User: The target is DNA polymerase III subunit chi from Rhodoferax sp., possibly just one domain of it: MTAVAFHFNVSDRLNYVCRLLRKAVASGSRIVVTGSTADLVAVDVALWAVSPTDFVTHCLQDASATALAVSSVVLVEDCRPHVDCTVLLNLGPNVPTGFDVFERVIEVVSHDDDERRLARAKWRFYAQAGCPLTQYDLQKAKS
The starting design is a 75-residue minibinder: QKKKKKKKIKKAIEKYIKEKMESGGFDMLEFQRFILENVESEDLSEEEKDELAWELYQLGQELVEKLKKKKKKKQ

Computed backbone of the complex, before any changes:
Amino acid sequence: MTAVAFHFNVSDRLNYVCRLLRKAVASGSRIVVTGSTADLVAVDVALWAVSPTDFVTHCLQDASATALAVSSVVLVEDCRPHVDCTVLLNLGPNVPTGFDVFERVIEVVSHDDDERRLARAKWRFYAQAGCPLTQYDLQKAKS
Amino acid sequence: QKKKKKKKIKKAIEKYIKEKMESGGFDMLEFQRFILENVESEDLSEEEKDELAWELYQLGQELVEKLKKKKKKKQ
């Protein structure tokens, strides 16, 4: 059963995504990030800009089989059912095909009206699929 | 009208949560299903259904947290 978490009212989506990836990797998770090519390039660049003390091993989907096997984060344009990861972080506009092979799905929603509209549609889709849902409102978040 | 029906649905959600929390039988997946049942039966556009479902979910989450705090203080 796939659990879905929505993080909404995010002011800096890219920075927040990088923080989520670092946190999830530190907890021992291997993560697939899916989205547009532009989103994935931005995440790739941002992850390389992380300080040496906060290193996150990552690769793009075109990396060698060895790099894919050892990377904590894999950036893919198309979610694939055979990917051996437990967490999916979705940056794309739609629920990705094959999401249900993951233990957890993370959706990150900025203040952008289109992102919020798409998130509401995704929420309803995940609910119809029988996924337990959690939300984190960053405007109301406490430590 | 649509506003009056939304008000009725919101009150049904509140009643549902209060009853389930008092009985100790509240389950998030059952609540999500209850939301969908109330939303899908309405004569609304798909976007309006998405919006209503999200509103009801947020309302429910807030009420559940409020009632949990109330229960702790009563002890």
């Amino acid at each position: 059963m796939t659990a879905v978490a929505f993080h909404f009212n995010v002011s800096d989506r890219l920075n927040y995504v990088c923080r989520l990836l670092r946190k999830a990797v530190a907890s021992g998770s291997r993560i697939v990030v899916t989205g547009s090519t532009a989103d994935l390039v931005a995440v790739d660049v941002a992850l390389w800009a992380v300080s040496p003390t906060d290193f996150v091993t990552h690769c793009l989907q075109d990396a060698s089989a060895t790099a894919l096997a050892v990377s904590s984060v894999v950036l893919v344009e198309d979610c694939r059912p055979h990917v051996d990861c437990t967490v999916l972080l979705n940056l794309g506009p739609n629920v990705p095909t094959g999401f249900d092979v993951f233990e957890r799905v993370i959706e990150v929603v900025s203040h952008d009206d289109d992102e919020r509209r798409l998130a509401r549609a995704k929420w309803r889709f995940y609910a119809q699929a029988g996924c337990p849902l959690t939300q984190y409102d960053l405007q109301k978040a406490k430590s | 009208q649509k506003k009056k029906k939304k008000k009725k649905i919101k009150k049904a959600i509140e009643k549902y949560i209060k009853e389930k929390m008092e009985s100790g039988g509240f389950d998030m997946l059952e609540f999500q299903r209850f939301i969908l049942e109330n939303v899908e039966s309405e004569d609304l556009s798909e976007e309006e259904k998405d919006e209503l479902a999200w509103e009801l979910y947020q309302l429910g989450q807030e009420l559940v947290e409020k009632l949990k705090k109330k229960k702790k203080k009563k002890q």
Where do they meet?

Model: The binder's second and third helices face a target helix carrying R117, R120, A121, W123, R124, A127 and Q128. The site continues through the target's G130–P132 loop and M1 to strand residues F6, F8 and L133–Q135. Every structure and outcome here reflects how a computer model sees the interface, with nothing measured in a lab. Mutations are always in the binder, and each variant is compared with the template, the best design so far.

User: What happens with L29->G?

Model: L29, in the second helix, rests against the target's M1 and P132. The variant is predicted to bind more weakly. Glycine makes no lasting contact, and the loss of nonpolar surface, perhaps along with a floppier helix, likely explains the result.

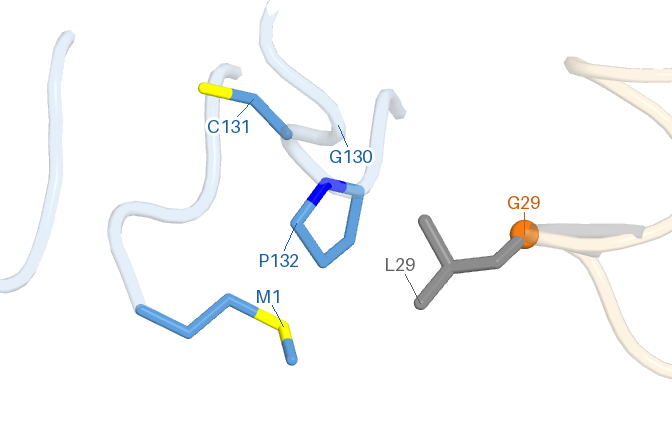
L29->G beside target M1, G130, C131 and P132, with the old side chain gray, the new one orange and target residues blue. Here and below, any dashes link polar atoms that lie close in one sampled model; the description keeps to bonds found in a majority of the models.

User: How about D50->E with Q58->D, both in the third helix?

Model: D50 lies against the target's R120 and A121 and forms a salt bridge with R124, while Q58 only grazes F8 and Q135. The modelled interaction gets weaker. E50 keeps the aspartate's contacts and also presses against R124. D58 pairs with target K140 but sits near the similarly charged D137. This variant cannot separate the two effects.

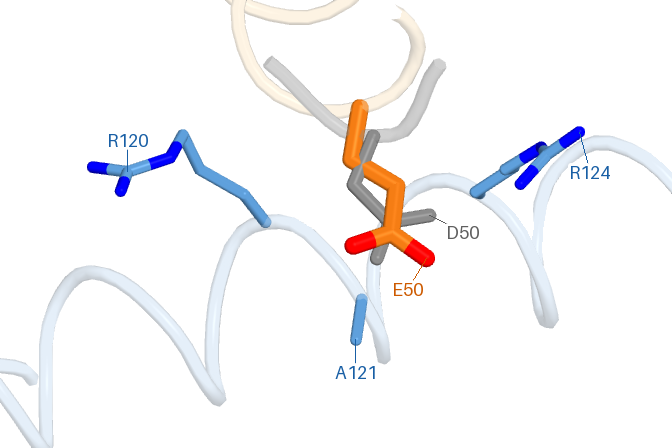
D50->E with target R120, A121 and R124.

User: And D50->E alone?

Model: This lengthens the acid beside target R120, A121 and R124 by one carbon. It is predicted to impair binding. The salt bridge survives, so the contacts offer no clear explanation, though the shorter aspartate may fit this space better.

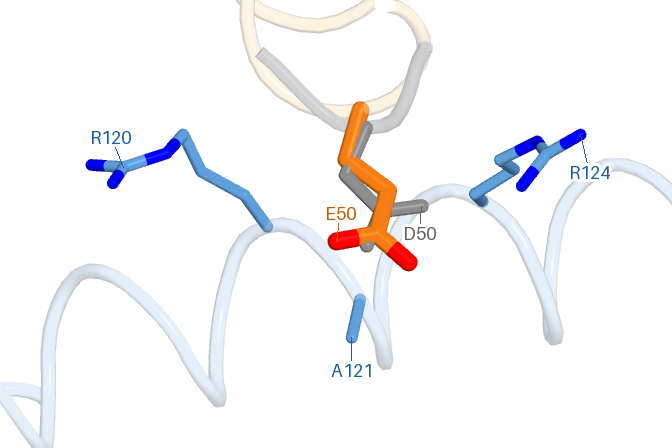
The single mutation D50->E beside target R120, A121 and R124.

User: What does E40->D do together with D50->Q?

Model: Both original acids form salt bridges with target R124, and E40, in the second helix, also hydrogen-bonds to Q128. The variant is a poorer predicted binder. D40 keeps its bridge but not the hydrogen bond, neutral Q50 touches R124 without a bridge, and binder E47 leaves R117. Lost charge pairing may contribute, but neither mutation is isolated here.

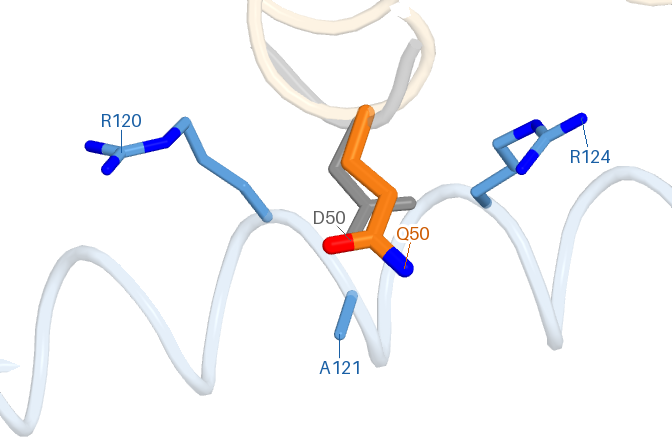
D50->Q among target R120, A121 and R124.

User: E51 lies against the target's R120. What comes of E51->R?

Model: Predicted binding stays about the same, so the template is kept. R51 still touches R120 despite their matching charges, and binder W54 gains contact with F6. E51 has no salt bridge to lose, which may be why reversing its charge is tolerated.

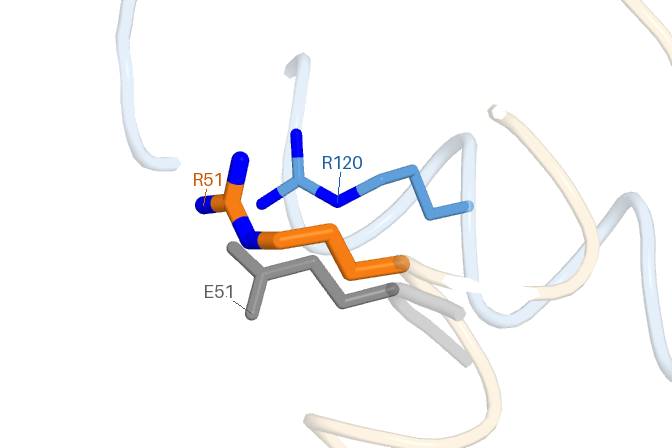
E51->R next to target R120.

User: What about W54->D?

Model: W54, in the third helix, nestles against the target's F8, R120 and W123. The variant is predicted to bind far more weakly. It cannot be placed on the target reliably, so there are no new contacts to describe. A small, charged side chain probably cannot replace the broad ring that covers these aromatic residues and the arginine.

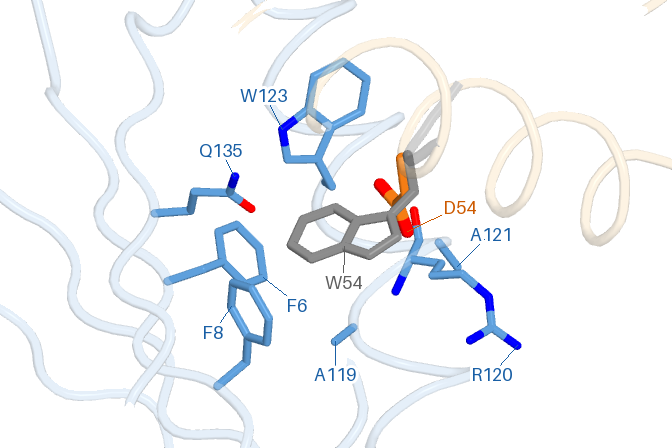
W54->D, with the variant laid onto the earlier design's pose, near target F6, F8, R120, W123 and Q135.

User: E40->Y replaces the acid that pairs with target R124 and hydrogen-bonds to Q128. How does it fare?

Model: The modelled interaction is essentially unchanged, and the template stays. Y40 lies against R124 without either polar bond. Elsewhere, binder Q61 gains a hydrogen bond to the Q135 backbone, K49 leaves R124, and D50 leaves A121. Either E40's bonds add little or these shifts make up for them.

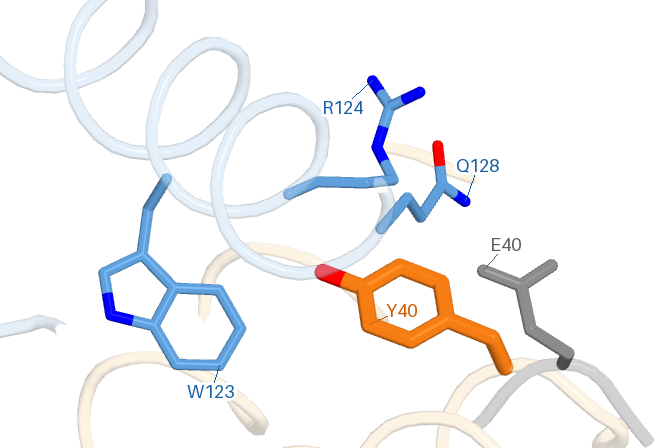
E40->Y with target W123, R124 and Q128.

User: And Q58->L?

Model: Q58 makes only glancing contact with the target's F8 and Q135. The mutation is predicted to improve binding, and L58 joins the template. Leucine settles against Q135. It likely covers the nonpolar part of that side chain at less cost than burying a polar amide, and it also suits a helix.

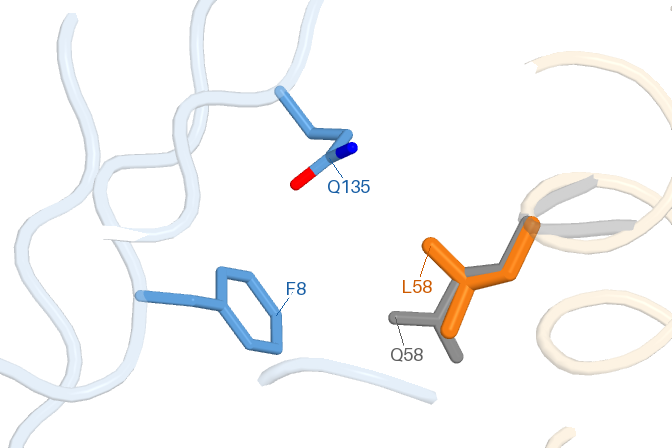
Q58->L beside target F8 and Q135.

User: K49, in the third helix, touches target R124, one positive charge against another. What does K49->H do?

Model: The variant is predicted to bind more weakly. H49 still touches R124 and the charge conflict is gone, so the contacts do not account for this. Lysine's flexibility or its greater preference for helices may matter more than the repulsion.

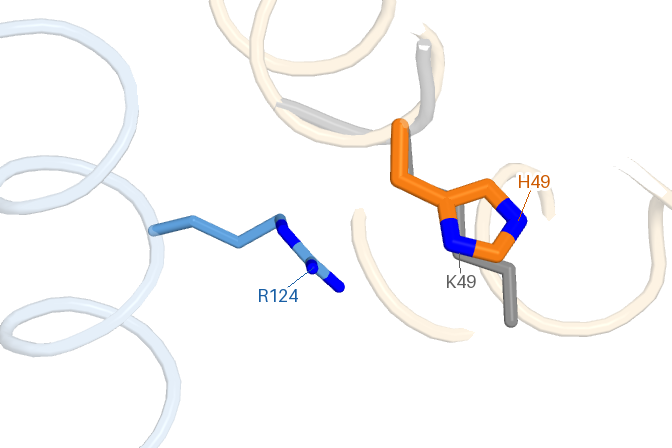
K49->H next to target R124.

User: What happens with Q32->L and E40->S?

Model: Q32, in the second helix, touches target L133 and hydrogen-bonds to the backbone of C131 and L133, while E40 engages R124 and Q128. The pair is predicted to impair binding. L32 meets W123, A127 and L133 but cannot make those hydrogen bonds, and S40 has no persistent partner. Binder L29, I35 and L36 also lose contacts, though D50 and W54 gain some. Since position 40 tolerates tyrosine, the loss of Q32 is a plausible but unproven cause.

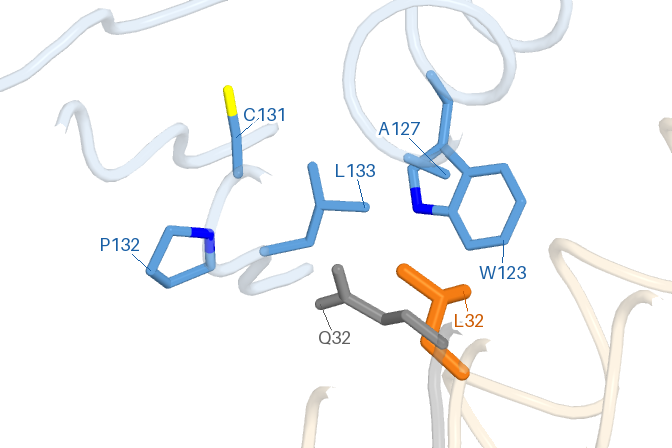
Q32->L near target W123, A127, C131, P132 and L133.

User: E47, in the third helix, leans on target R117. What about E47->A?

Model: It is about as good a predicted binder as the template, which is retained. A47 has no regular contact with the target, suggesting that the touch on R117 contributes little.

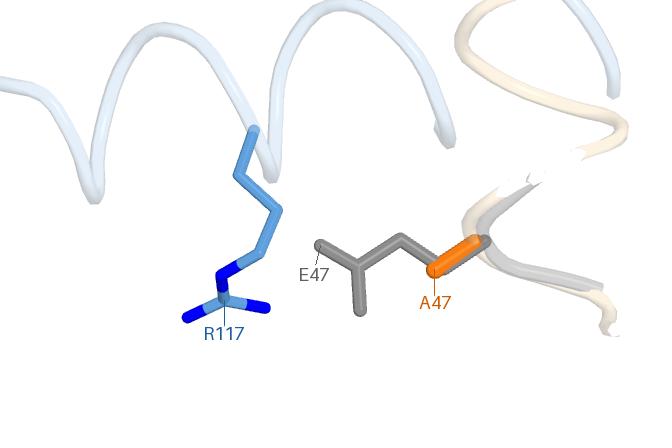
E47->A beside target R117.

User: How does E47->D fare with L58->K?

Model: E47 contacts the target's R117, and L58 sits against Q135. The modelled interaction gets weaker. D47 loses its contact, and K58 merely brushes F8, Q135 and D137. Because alanine loses the R117 contact harmlessly, giving up leucine's fit is the likelier cause, although aspartate could carry its own cost.

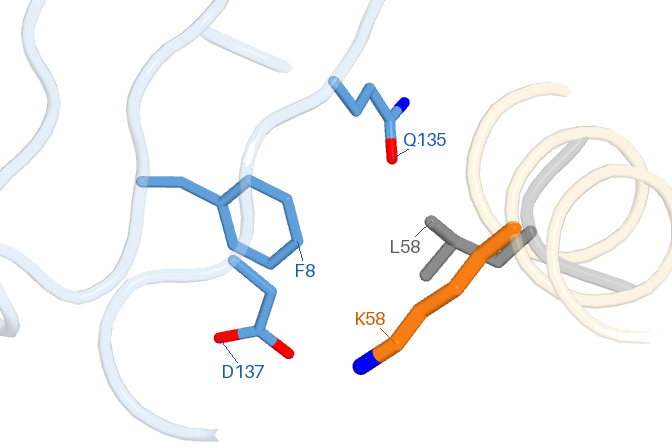
L58->K with target F8, Q135 and D137.

User: What does Y57->F do?

Model: Y57, in the third helix, lies against the target's W123, L133 and Q135 and hydrogen-bonds to the L133 backbone. Predicted binding hardly moves, so the template keeps tyrosine. F57 loses the hydrogen bond but touches the same residues plus T134. The ring appears to matter more than its hydroxyl.

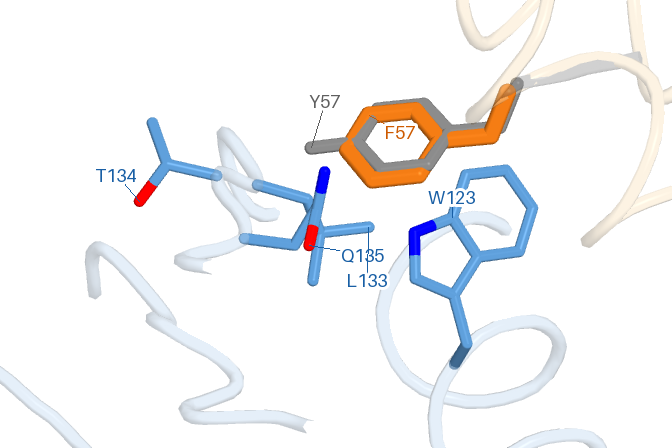
Y57->F among target W123, L133, T134 and Q135.

User: L36, in the second helix, rests on target A127 and Q128. What comes of L36->W?

Model: The variant is a much poorer predicted binder. W36 contacts R124 instead of leucine's partners. Binder I35 leaves W123, E40 loses its bond to Q128, and D50 leaves A121. Gains elsewhere, including a salt bridge from E47 to R117, do not compensate. The ring is probably too bulky for the place where the two helices meet.

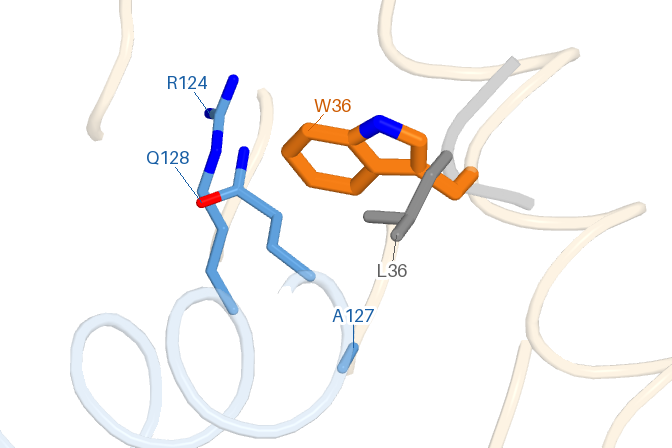
L36->W near target R124, A127 and Q128.

User: And Q32->V with E47->Q?

Model: Q32 holds the backbone of target C131 and L133, and E47 touches R117. This variant is predicted to bind far more weakly. The binder shifts on the target, with V32 meeting W123, R124 and A127, and Q47 meeting R116. Binder L29 and L36 change partners too. Losing Q32's hydrogen bonds may free the helix to slide, and valine suits helices poorly, but neither mutation is tested alone.

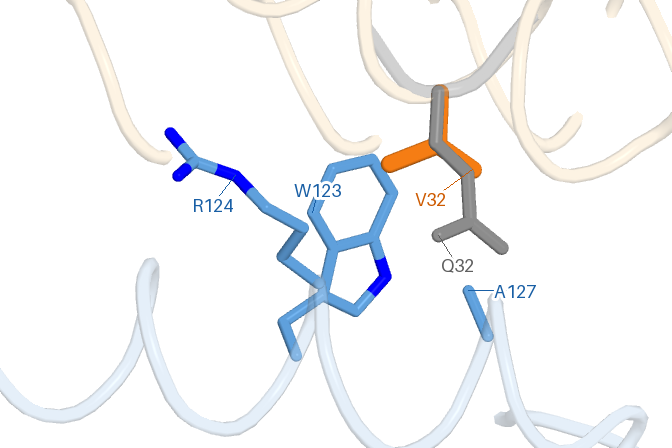
Q32->V, with the old binder laid onto the new pose, beside target W123, R124 and A127.

User: Y57->R replaces the ring that touches target W123, L133 and Q135. What is the result?

Model: The modelled interaction gets weaker. R57 still reaches W123 and hydrogen-bonds to Q135, but it loses L133, and binder I35 leaves W123. A flexible, charged side chain likely fills this largely nonpolar spot less well than an aromatic ring.

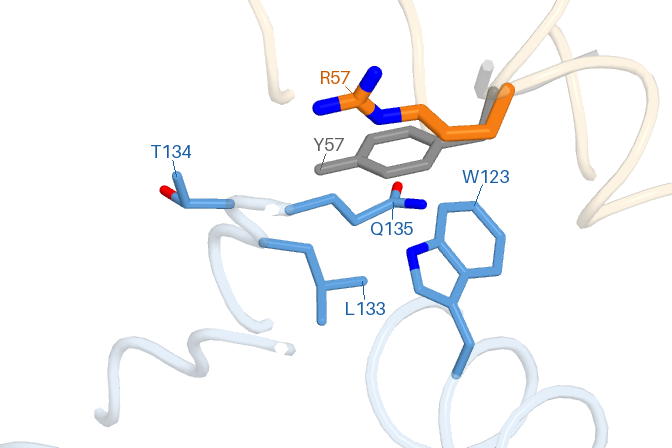
Y57->R with target W123, L133, T134 and Q135.

User: What about E40->D by itself, shortening the acid that engages target R124 and Q128?

Model: There is no clear change in predicted binding, and E40 stays in the template. D40 keeps the salt bridge but drops the hydrogen bond, and binder W54 loses a contact it has with Q135 in this template. The Q128 bond looks dispensable. That also points toward D50->Q as the problem in the earlier pair, though the template has since changed.

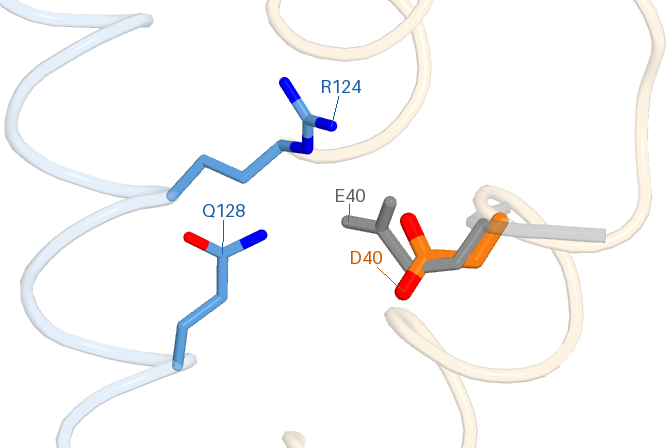
E40->D beside target R124 and Q128.

User: How does D50->E do alongside Y57->L?

Model: D50 pairs with the target's R124, while Y57 covers W123, L133 and Q135. The combination is predicted to impair binding severely. E50 keeps the bridge, and L57 keeps tyrosine's neighbors without its hydrogen bond. Binder I35, E40 and K49 lose contacts, while W54 and Q61 gain some. D50->E alone is a smaller setback on the earlier template, so losing the ring probably adds to the damage.

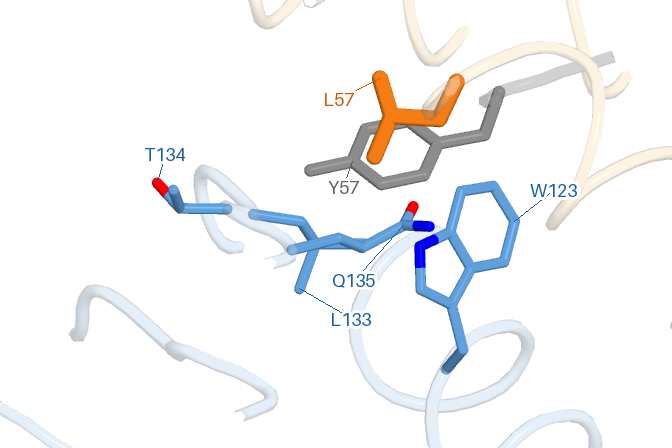
Y57->L among target W123, L133, T134 and Q135.

User: What happens with M28->V and E62->Q?

Model: M28, in the second helix, just skims target L133. E62, in the third, pairs with K140 in the starting design but has no stable partner in this template. The variant is predicted to bind more tightly and becomes the template. V28 sits against P132, while Q62 stays unengaged. Binder W54 gains F6 and a backbone hydrogen bond with Q135, and L58 reaches F8, although I35 leaves W123 and E40 loses its bond to Q128. Closer packing along the target's loop and strands may be responsible, but neither mutation can be credited separately.

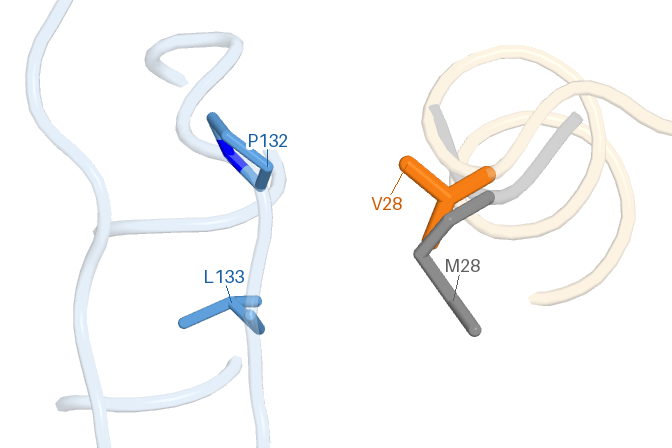
M28->V near target P132 and L133.

User: Which design is best overall?

Model: The one carrying M28->V, Q58->L and E62->Q. It is a better predicted binder than the start, with a confidently modelled interface: QKKKKKKKIKKAIEKYIKEKMESGGFDVLEFQRFILENVESEDLSEEEKDELAWELYLLGQQLVEKLKKKKKKKQ

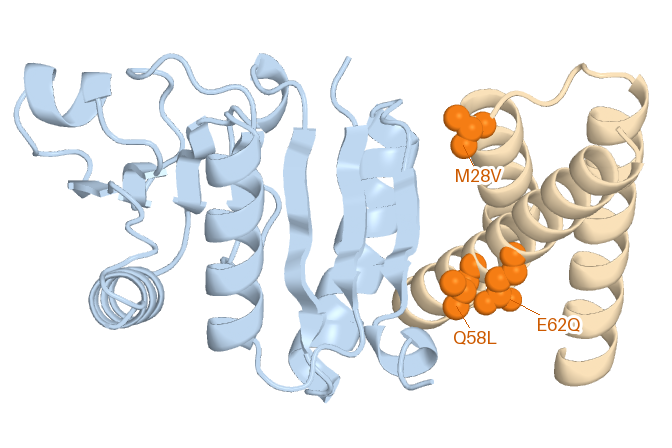
The whole final complex, with the target pale blue, the binder pale orange and side chains that differ from the start as orange spheres.

User: What does this target want from a binder?

Model: The predictions favor an aromatic center, with binder W54 against the target's F6, F8, R120 and W123, and tyrosine or phenylalanine at 57 against W123, L133 and Q135. Around it they favor moderately sized nonpolar side chains: L58 on F8 and Q135, L36 on A127 and Q128, and L29 on P132. V28 may help there too, though it appears only with Q62.

Among the binder's polar residues, they favor the short acid D50 paired with target R124, and lysine over histidine at 49. Q32, which hydrogen-bonds to the target's backbone, also looks worth keeping, although it is only replaced in double mutants. Positions 40, 47 and 51 tolerate the single mutations tried.

The predictions argue against putting a charged side chain in place of either aromatic ring, adding bulk at 36, stripping 29 down to glycine, or lengthening the acid at 50. Less certainly, they also disfavor a charge at 58.